Designing a small helical binder for RsfS

The target is RsfS, a bacterial ribosomal silencing factor. Its site combines a largely hydrophobic strand surface with neighboring helices and loops, edged by acidic side chains.

Target sequence: MDSKEKALKTAEFLHDKKAQDIKILELKELTIITDYFVICSAESTTQVKALAEYLQETMQQEGYKLYGIEGFSHAHWVLMDYGDVIVHIFLEETRRYYDLERLWLDAPRIQIEKITSDKSRAVYR

Starting binder, a 67-residue minibinder: MSEKESISEIISKLRRLYRKIVRFANEAADDDDDDDDDDDDELKESKKEFKSFTYILKEFKKIMKNQ

In silico complex, binder last:
């Protein structure tokens, strides 16, 4: 499975579960630890946990290996390590505090709406 | 004479360290249990560690490219 396809799949699952402000950062040329970050926000710790649980279930059904999960119990910042894709599920305030997007400002962003099928939100009137 | 670690072992160790820094960030955010001034210092230290480790990850990639 291509790592970009895995990143897009995680973003689709998070979108289906109403995650906010989903960003995909391409890290292949910037670090050796992973190929992509997928970053999103939730409004509450309950929603953060729900997103993490949903993603874990759907990714397991797709056959992707989860190498580690951090922060689930406190749920201010949940990290899910899928190897060549690392997923970050944040409370919005925590996302602003650590500001990963600024730390990785030089990473290309992948446009989710353009990459998904044309039946999605790309048709606006 | 020491044995060389493989690149995949180094990547695994770096990913484990990254996960530990995120664990520390979650633990540092626990502010309701204590009135201690050290809670704010832990949160600031967590942010500093995260920035420093991000820099290390970028430098490691440069080293790998140059051999």
């Amino acid at each position: 499975m291509d790592s970009k396809e895995k990143a897009l799949k995680t973003a689709e699952f998070l979108h289906d579960k109403k995650a906010q402000d989903i960003k995909i950062l391409e890290l292949k040329e910037l670090t050796i630890i992973t190929d992509y970050f997928v970053i999103c926000s939730a409004e509450s710790t309950t929603q953060v946990k729900a997103l993490a649980e949903y993603l874990q279930e759907t990714m397991q059904q797709e056959g992707y290996k989860l190498y580690g999960i951090e922060g689930f119990s406190h749920a201010h910042w949940v990290l899910m390590d899928y190897g060549d894709v690392i997923v970050h599920i944040f409370l919005e305030e925590t996302r602003r505090y650590y500001d990963l997007e600024r730390l990785w400002l030089d990473a290309p962003r992948i446009q989710i709406e353009k990459i998904t099928s044309d039946k999605s939100r790309a048709v606006y009137r | 004479m020491s044995e060389k670690e493989s690149i995949s072992e180094i990547i695994s160790k770096l990913r484990r360290l990254y996960r530990k820094i995120v664990r520390f960030a979650n633990e540092a955010a626990d502010d309701d249990d204590d009135d201690d001034d050290d809670d704010d210092d832990e949160l600031k230290e967590s942010k500093k560690e995260f920035k420093s480790f991000t820099y290390i990850l970028k430098e490691f990639k440069k080293i790998m490219k140059n051999q």

All structures and shifts in binding described here are computed, not measured. Changed residues always belong to the binder, and the partners they touch belong to the target.

Q: Arg19 forms a salt bridge with target Asp81, and Phe50 rests on Trp77, Leu100 and Leu103. What follows from Arg19 to Leu with Phe50 to Ala?

A: The predicted effect is strongly negative, and no reliable pose emerges. Losing both a charge pair and hydrophobic bulk may explain it.

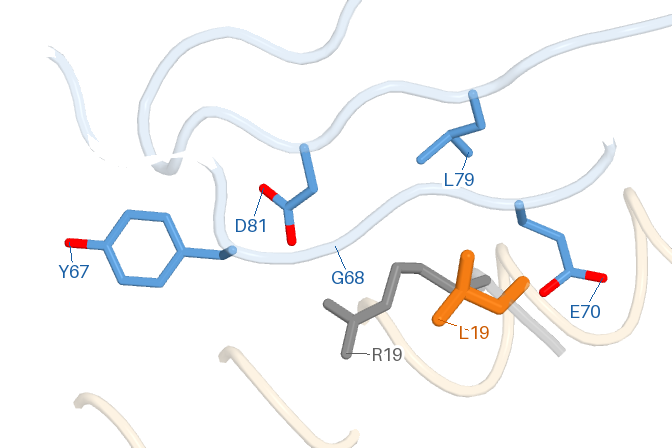
Arg19 to Leu near target Glu70 and Asp81, with the old side chain gray, the new orange and target residues blue. Throughout, dashed lines are the polar contacts of just the one model drawn; the discussion ignores those that don't recur across predictions.

Q: Tyr18 touches target Phe37 and His88, Val22 and Phe50 touch Trp77, and Leu43 touches Tyr97. What about Tyr18 to Ile, Val22 to Phe, Leu43 to Phe and Phe50 to Met?

A: This mutant ranks far lower, its placement uncertain. Hydrophobicity without matching shape seems insufficient.

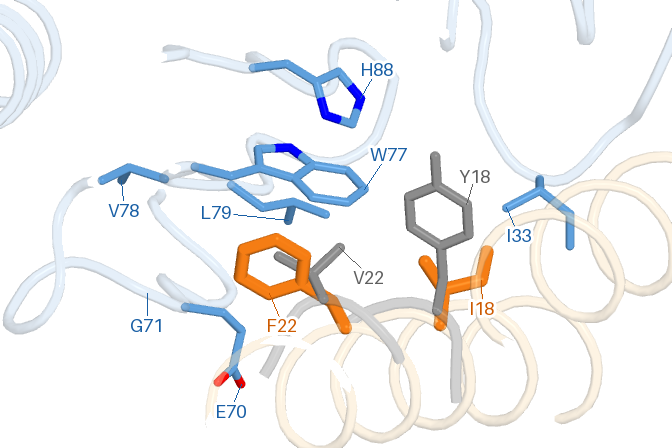
Val22 to Phe and Tyr18 to Ile near target Trp77 and Leu79.

Q: Thr54 and Lys58 meet target Trp104, and Lys58 also bonds to Asp106 and the Leu103 backbone. How do Thr54 to Leu and Lys58 to Phe fare?

A: Binding is much less likely, by the model, which finds no dependable pose. Phenylalanine cannot supply lysine's polar bonds, a possible cause.

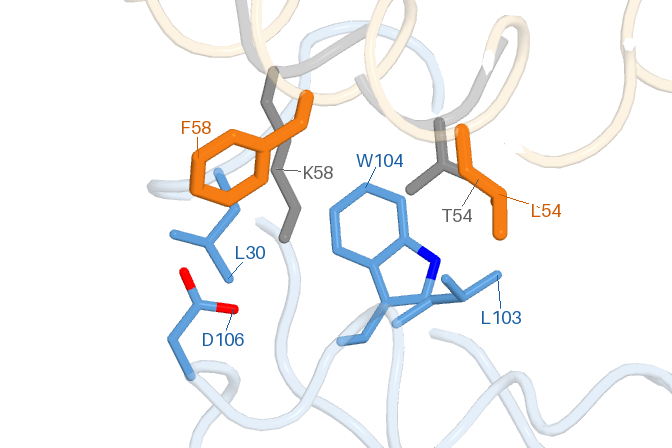
Lys58 to Phe and Thr54 to Leu, overlaid on the earlier pose near target Trp104.

Q: Arg23 lies against target Glu70, and Phe50 against Trp77, Leu100 and Leu103. What do Arg23 to Lys and Phe50 to Val do?

A: The predicted effect is strongly positive, and both changes enter the best design so far, the new baseline. Lys23 keeps Glu70, Val50 meets Trp77 and Tyr98, and binder Tyr18 gains Trp77. A smaller residue at 50 may let the helices settle better, though neither change is tested alone.

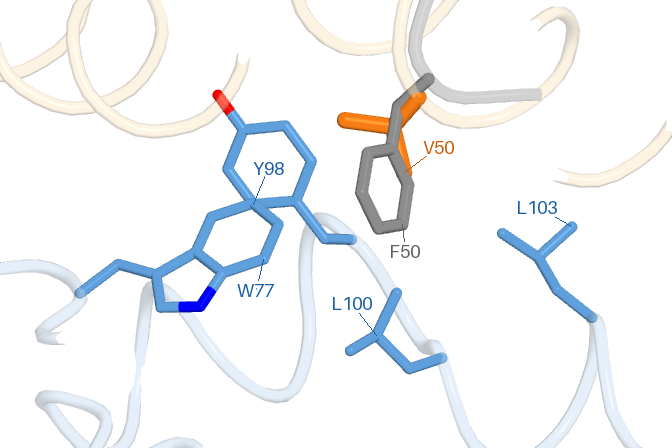
Phe50 to Val among target Trp77, Tyr98, Leu100 and Leu103.

Q: Ile11 and Phe60 touch target Ile32, Ala25 touches Trp77, and Lys61 bonds to the Lys28 backbone. What comes of Ile11 to Leu, Ala25 to Val, Phe60 to Asn and Lys61 to Gly?

A: The mutant ranks lower. Leu11 and Val25 keep their partners, but Asn60 and Gly61 largely release the target loop, probably causing the drop.

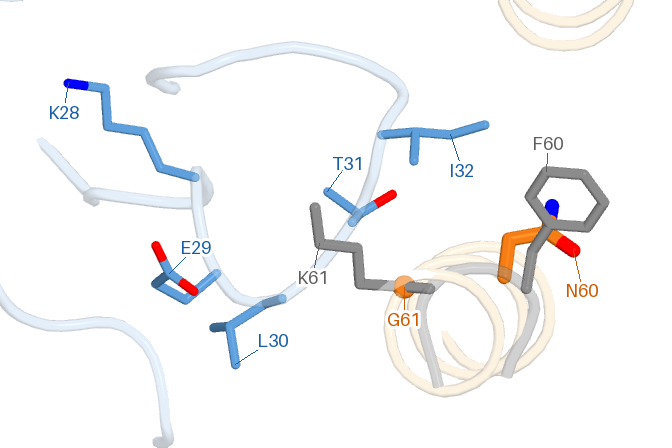
Lys61 to Gly and Phe60 to Asn beside target Lys28 through Ile32.

Q: Asn26 hydrogen-bonds to the backbone of target His76 and Trp77, while Phe53 touches Ile33. What about Asn26 to Ile with Phe53 to Tyr?

A: It ranks far lower. Ile26 touches Gly71 and Trp77 without those bonds, and Tyr53 has no lasting contact. Either loss could matter.

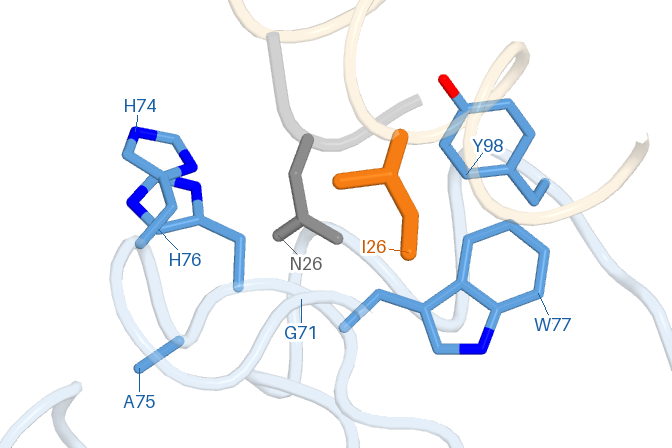
Asn26 to Ile near target His76 and Trp77.

Q: Lys51 touches target Leu103, and Thr54 touches Leu103 and Trp104. How do Lys51 to Arg and Thr54 to Ile compare?

A: The predicted effect is about neutral, and neither is kept. Both retain their partners, suggesting some tolerance here.

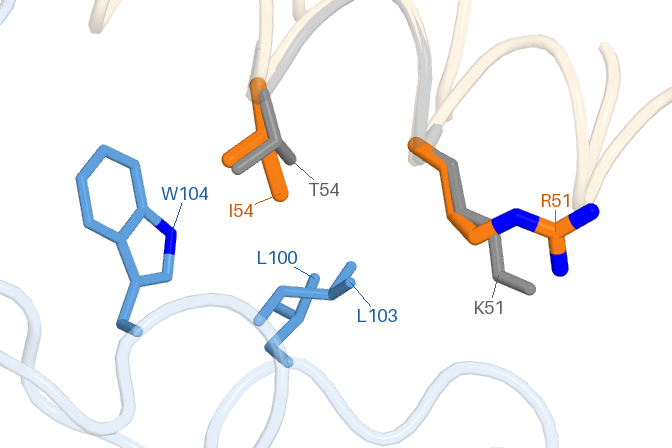
Thr54 to Ile and Lys51 to Arg near target Leu103 and Trp104.

Q: Ala29 meets target His76, Leu43 meets Tyr97, Lys44 grazes it, and Val50 meets Trp77 and Tyr98. What follows from Ala29 to Leu, Leu43 to Lys, Lys44 to Phe and Val50 to Arg?

A: By the model, this mutant is far less likely to bind, and its pose is unresolved. Burying a charge at 50 is one plausible problem.

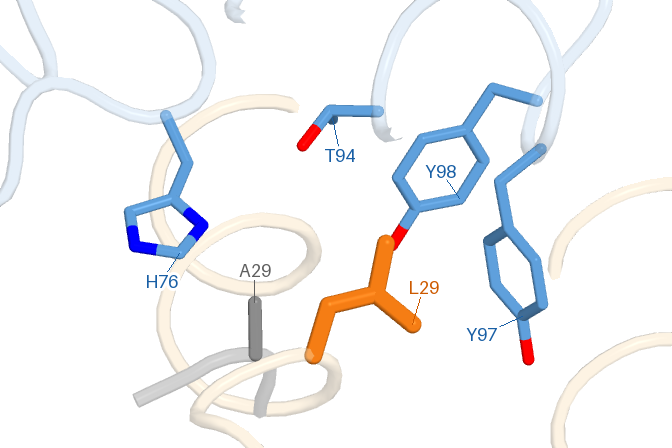
Ala29 to Leu near target His76 and Tyr98.

Q: Tyr18 spans target Ile33, Phe37, Trp77, Leu79 and His88, and Arg19 pairs with Asp81. What do Tyr18 to Leu and Arg19 to Tyr do?

A: Their predicted effect is strongly negative. Leu18 gains Ile86 but misses Ile33 and Trp77, while Tyr19 replaces the salt bridge with a hydrogen bond. Leucine may be too small for this surface.

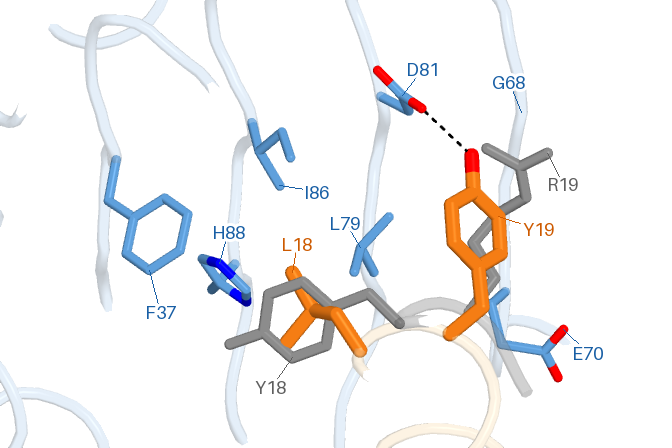
Arg19 to Tyr and Tyr18 to Leu near target Phe37 and Asp81.

Q: Arg19 pairs with target Asp81, Leu43 touches Tyr97, Val50 touches Trp77, and Phe60 touches Ile32. What about Arg19 to Tyr, Leu43 to Phe, Val50 to Ile and Phe60 to Tyr?

A: The combination ranks lower. Ile50 adds Leu100 and Leu103, and Phe43 and Tyr60 hold their partners, so the lost salt bridge may outweigh the extra packing.

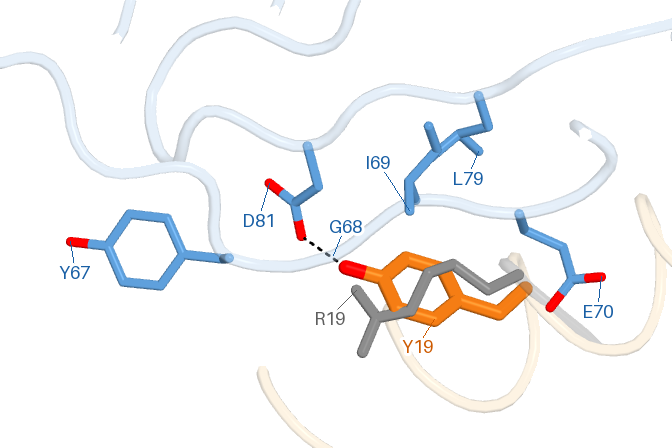
Arg19 to Tyr near target Glu70 and Asp81.

Q: Val22 and Val50 lie on target Trp77, Asp30 bonds to His74, and Lys51 touches Leu103. How do Val22 to His, Asp30 to Ser, Val50 to Tyr and Lys51 to Gly fare?

A: They rank far lower, with no trustworthy pose. Two new rings might crowd Trp77.

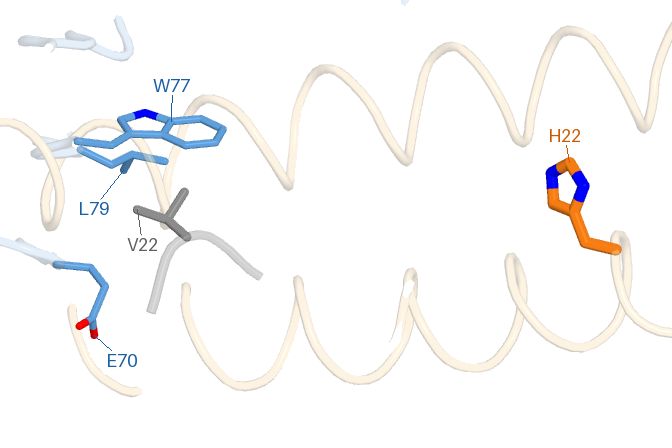
Val22 to His, overlaid on the earlier pose near target Trp77 and Leu79.

Q: Tyr18 covers the target strands, Arg19 pairs with Asp81, Ala29 touches His76, and Asp31 has no regular partner. What comes of Tyr18 to Leu, Arg19 to Tyr, Ala29 to Val and Asp31 to Ala?

A: Binding becomes much less likely, by the model. Val29 keeps His76 and Ala31 stays free, while the earlier losses at 18 and 19 recur, again implicating that pair.

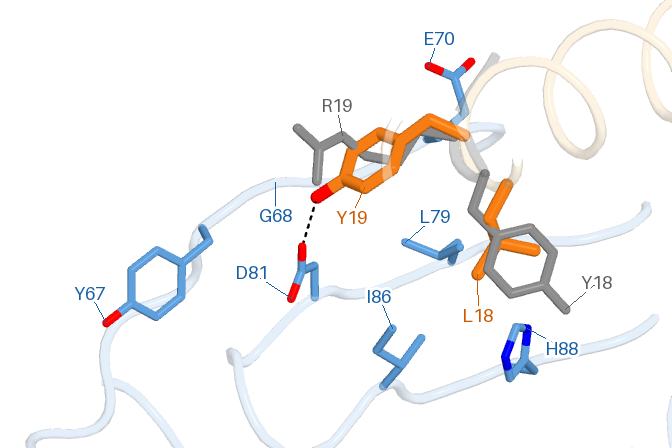
Arg19 to Tyr and Tyr18 to Leu near target Leu79 and Asp81.

Q: Tyr18 and Val50 touch target Trp77, Arg19 pairs with Asp81, and Thr54 touches Trp104. What about Tyr18 to Asp, Arg19 to Ala, Val50 to Ala and Thr54 to Ser?

A: The predicted effect is strongly negative, leaving the pose uncertain. Smaller side chains probably sacrifice packing, and Asp18 brings charge to a hydrophobic patch.

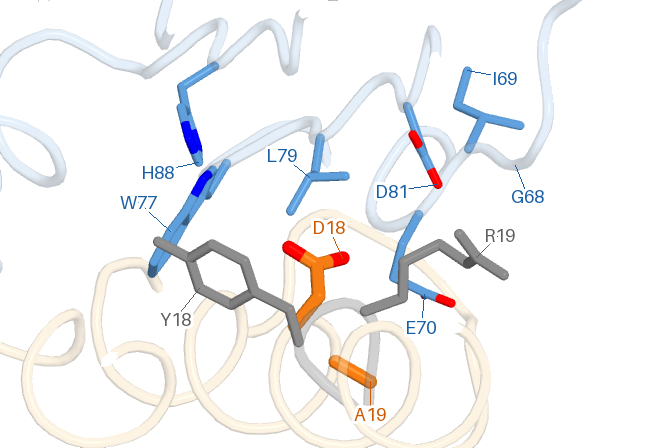
Tyr18 to Asp and Arg19 to Ala, overlaid on the earlier pose near target Leu79 and Asp81.

Q: Asp30 hydrogen-bonds to target His74, and Leu57 sits against Ile33 and Trp104. What do Asp30 to Leu and Leu57 to Met do?

A: The mutant ranks far lower and cannot be placed reliably. A lost hydrogen bond or a poorer fit at 57 could be responsible.

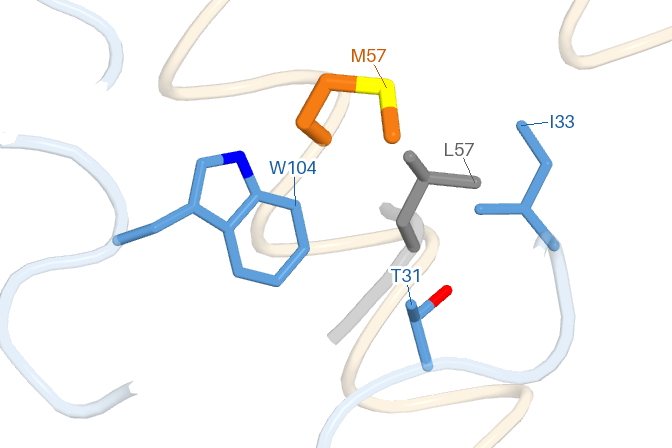
Leu57 to Met, overlaid on the earlier pose near target Ile33 and Trp104.

Q: Leu14 touches target Ile32 and Ile33, Val22 touches Trp77, Glu27 brushes His74, and Lys61 bonds to the Lys28 backbone. What follows from Leu14 to Met, Val22 to Ala, Glu27 to Ser and Lys61 to Leu?

A: The model finds binding far less likely and offers no firm pose. Reduced packing at 22 and a missing bond at 61 may contribute.

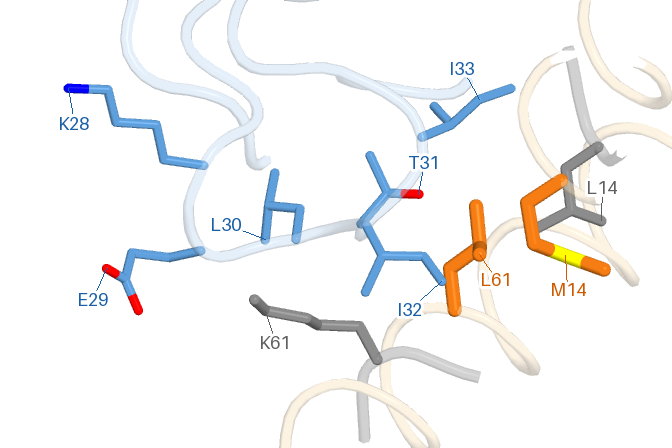
Lys61 to Leu and Leu14 to Met, overlaid on the earlier pose beside target Lys28 through Ile33.

Q: Arg15 and Arg19 pair with target Asp81, Asp30 bonds to His74, and Lys58 to the Leu103 backbone. How do Arg15 to Leu, Arg19 to Glu, Asp30 to Glu and Lys58 to Ile fare?

A: Their predicted effect is strongly negative, without a convincing pose. Asp81 loses its positive partners and probably repels Glu19.

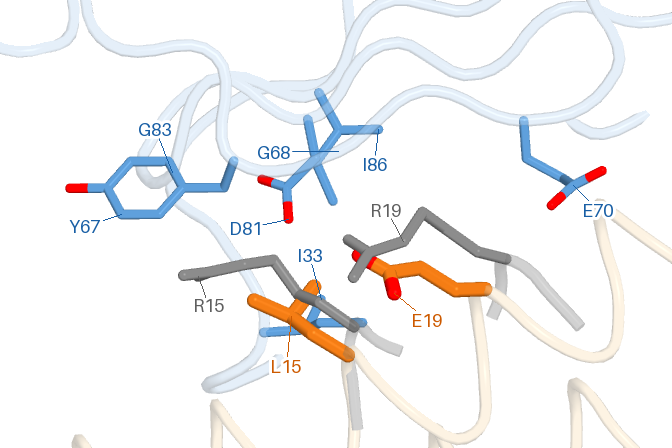
Arg15 to Leu and Arg19 to Glu, overlaid on the earlier pose near target Asp81.

Q: Asn26 bonds to the backbone of target His76 and Trp77, and Leu43 rests on Tyr97. What about Asn26 to Thr with Leu43 to Trp?

A: This ranks lower. Thr26 touches Gly71 and Trp77 but lacks the backbone bonds, and Trp43 loses steady contact. Polarity alone may not replace asparagine's amide.

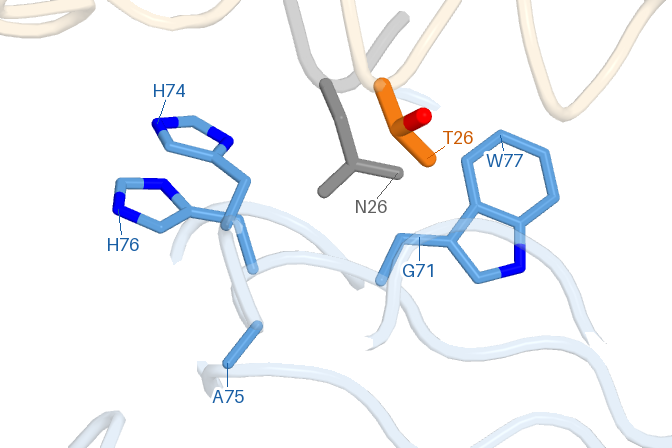
Asn26 to Thr near target His76 and Trp77.

Q: Arg15 pairs with target Asp81, Ala29 touches His76, Val50 touches Trp77 and Tyr98, and Thr54 touches Leu103 and Trp104. What comes of Arg15 to Lys, Ala29 to Val, Val50 to Leu and Thr54 to Val?

A: The mutant ranks higher than the best design so far, and all four changes are kept. Lys15 preserves the salt bridge, although binder Arg19 loses its own. Val29 adds Tyr98, Leu50 adds Leu100 and Leu103, and Val54 keeps its partners. Fuller hydrophobic packing is a likely reason, but no change is isolated.

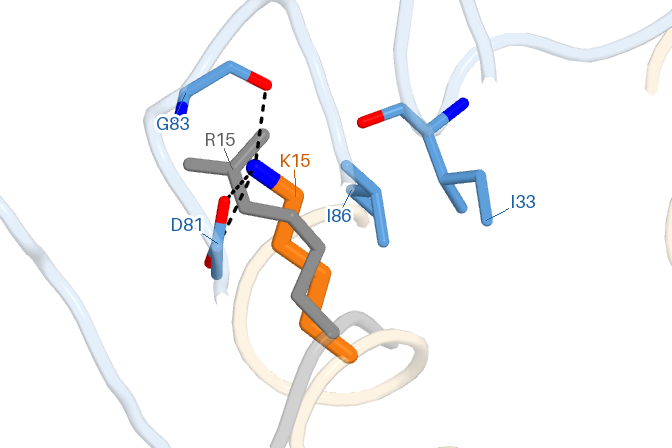
Arg15 to Lys near target Ile33, Asp81 and Gly83.

The best design overall carries Lys15, Lys23, Val29, Leu50 and Val54, and ranks far higher than the start, with a confidently predicted interface.

Final sequence: MSEKESISEIISKLKRLYRKIVKFANEAVDDDDDDDDDDDDELKESKKELKSFVYILKEFKKIMKNQ

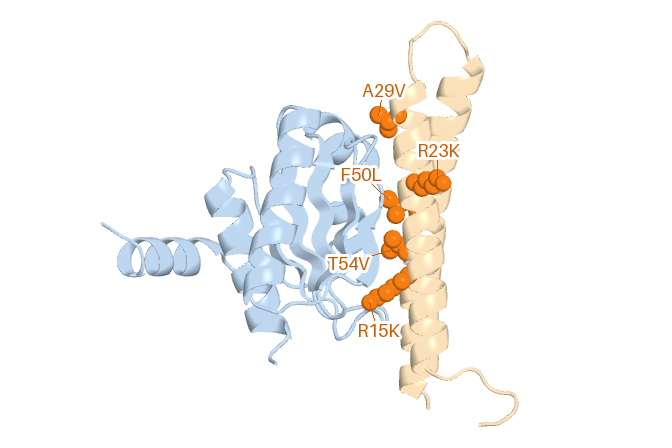
The final complex, with the target pale blue, the binder pale orange and side chains differing from the start as orange spheres.

What does RsfS want from a binder? Since changes came in groups, each preference is an inference. On the binder's first helix, the predictions favor a positive residue at 15 for target Asp81, tyrosine at 18 across the strands, compact valine at 22, asparagine at 26 for backbone bonds, and aspartate at 30 for target His74. They also favor keeping Arg19, although its salt bridge appears dispensable.

On the second helix, they favor a branched aliphatic residue, leucine or valine, at 50, modest hydrophobic side chains at 54 and 57, phenylalanine at 60, and lysines at 58 and 61 to reach the target backbone. They disfavor rings, charge or alanine at 50, shrinking Tyr18, placing acid near target Asp81, and trading hydrogen-bonding side chains for hydrophobic bulk.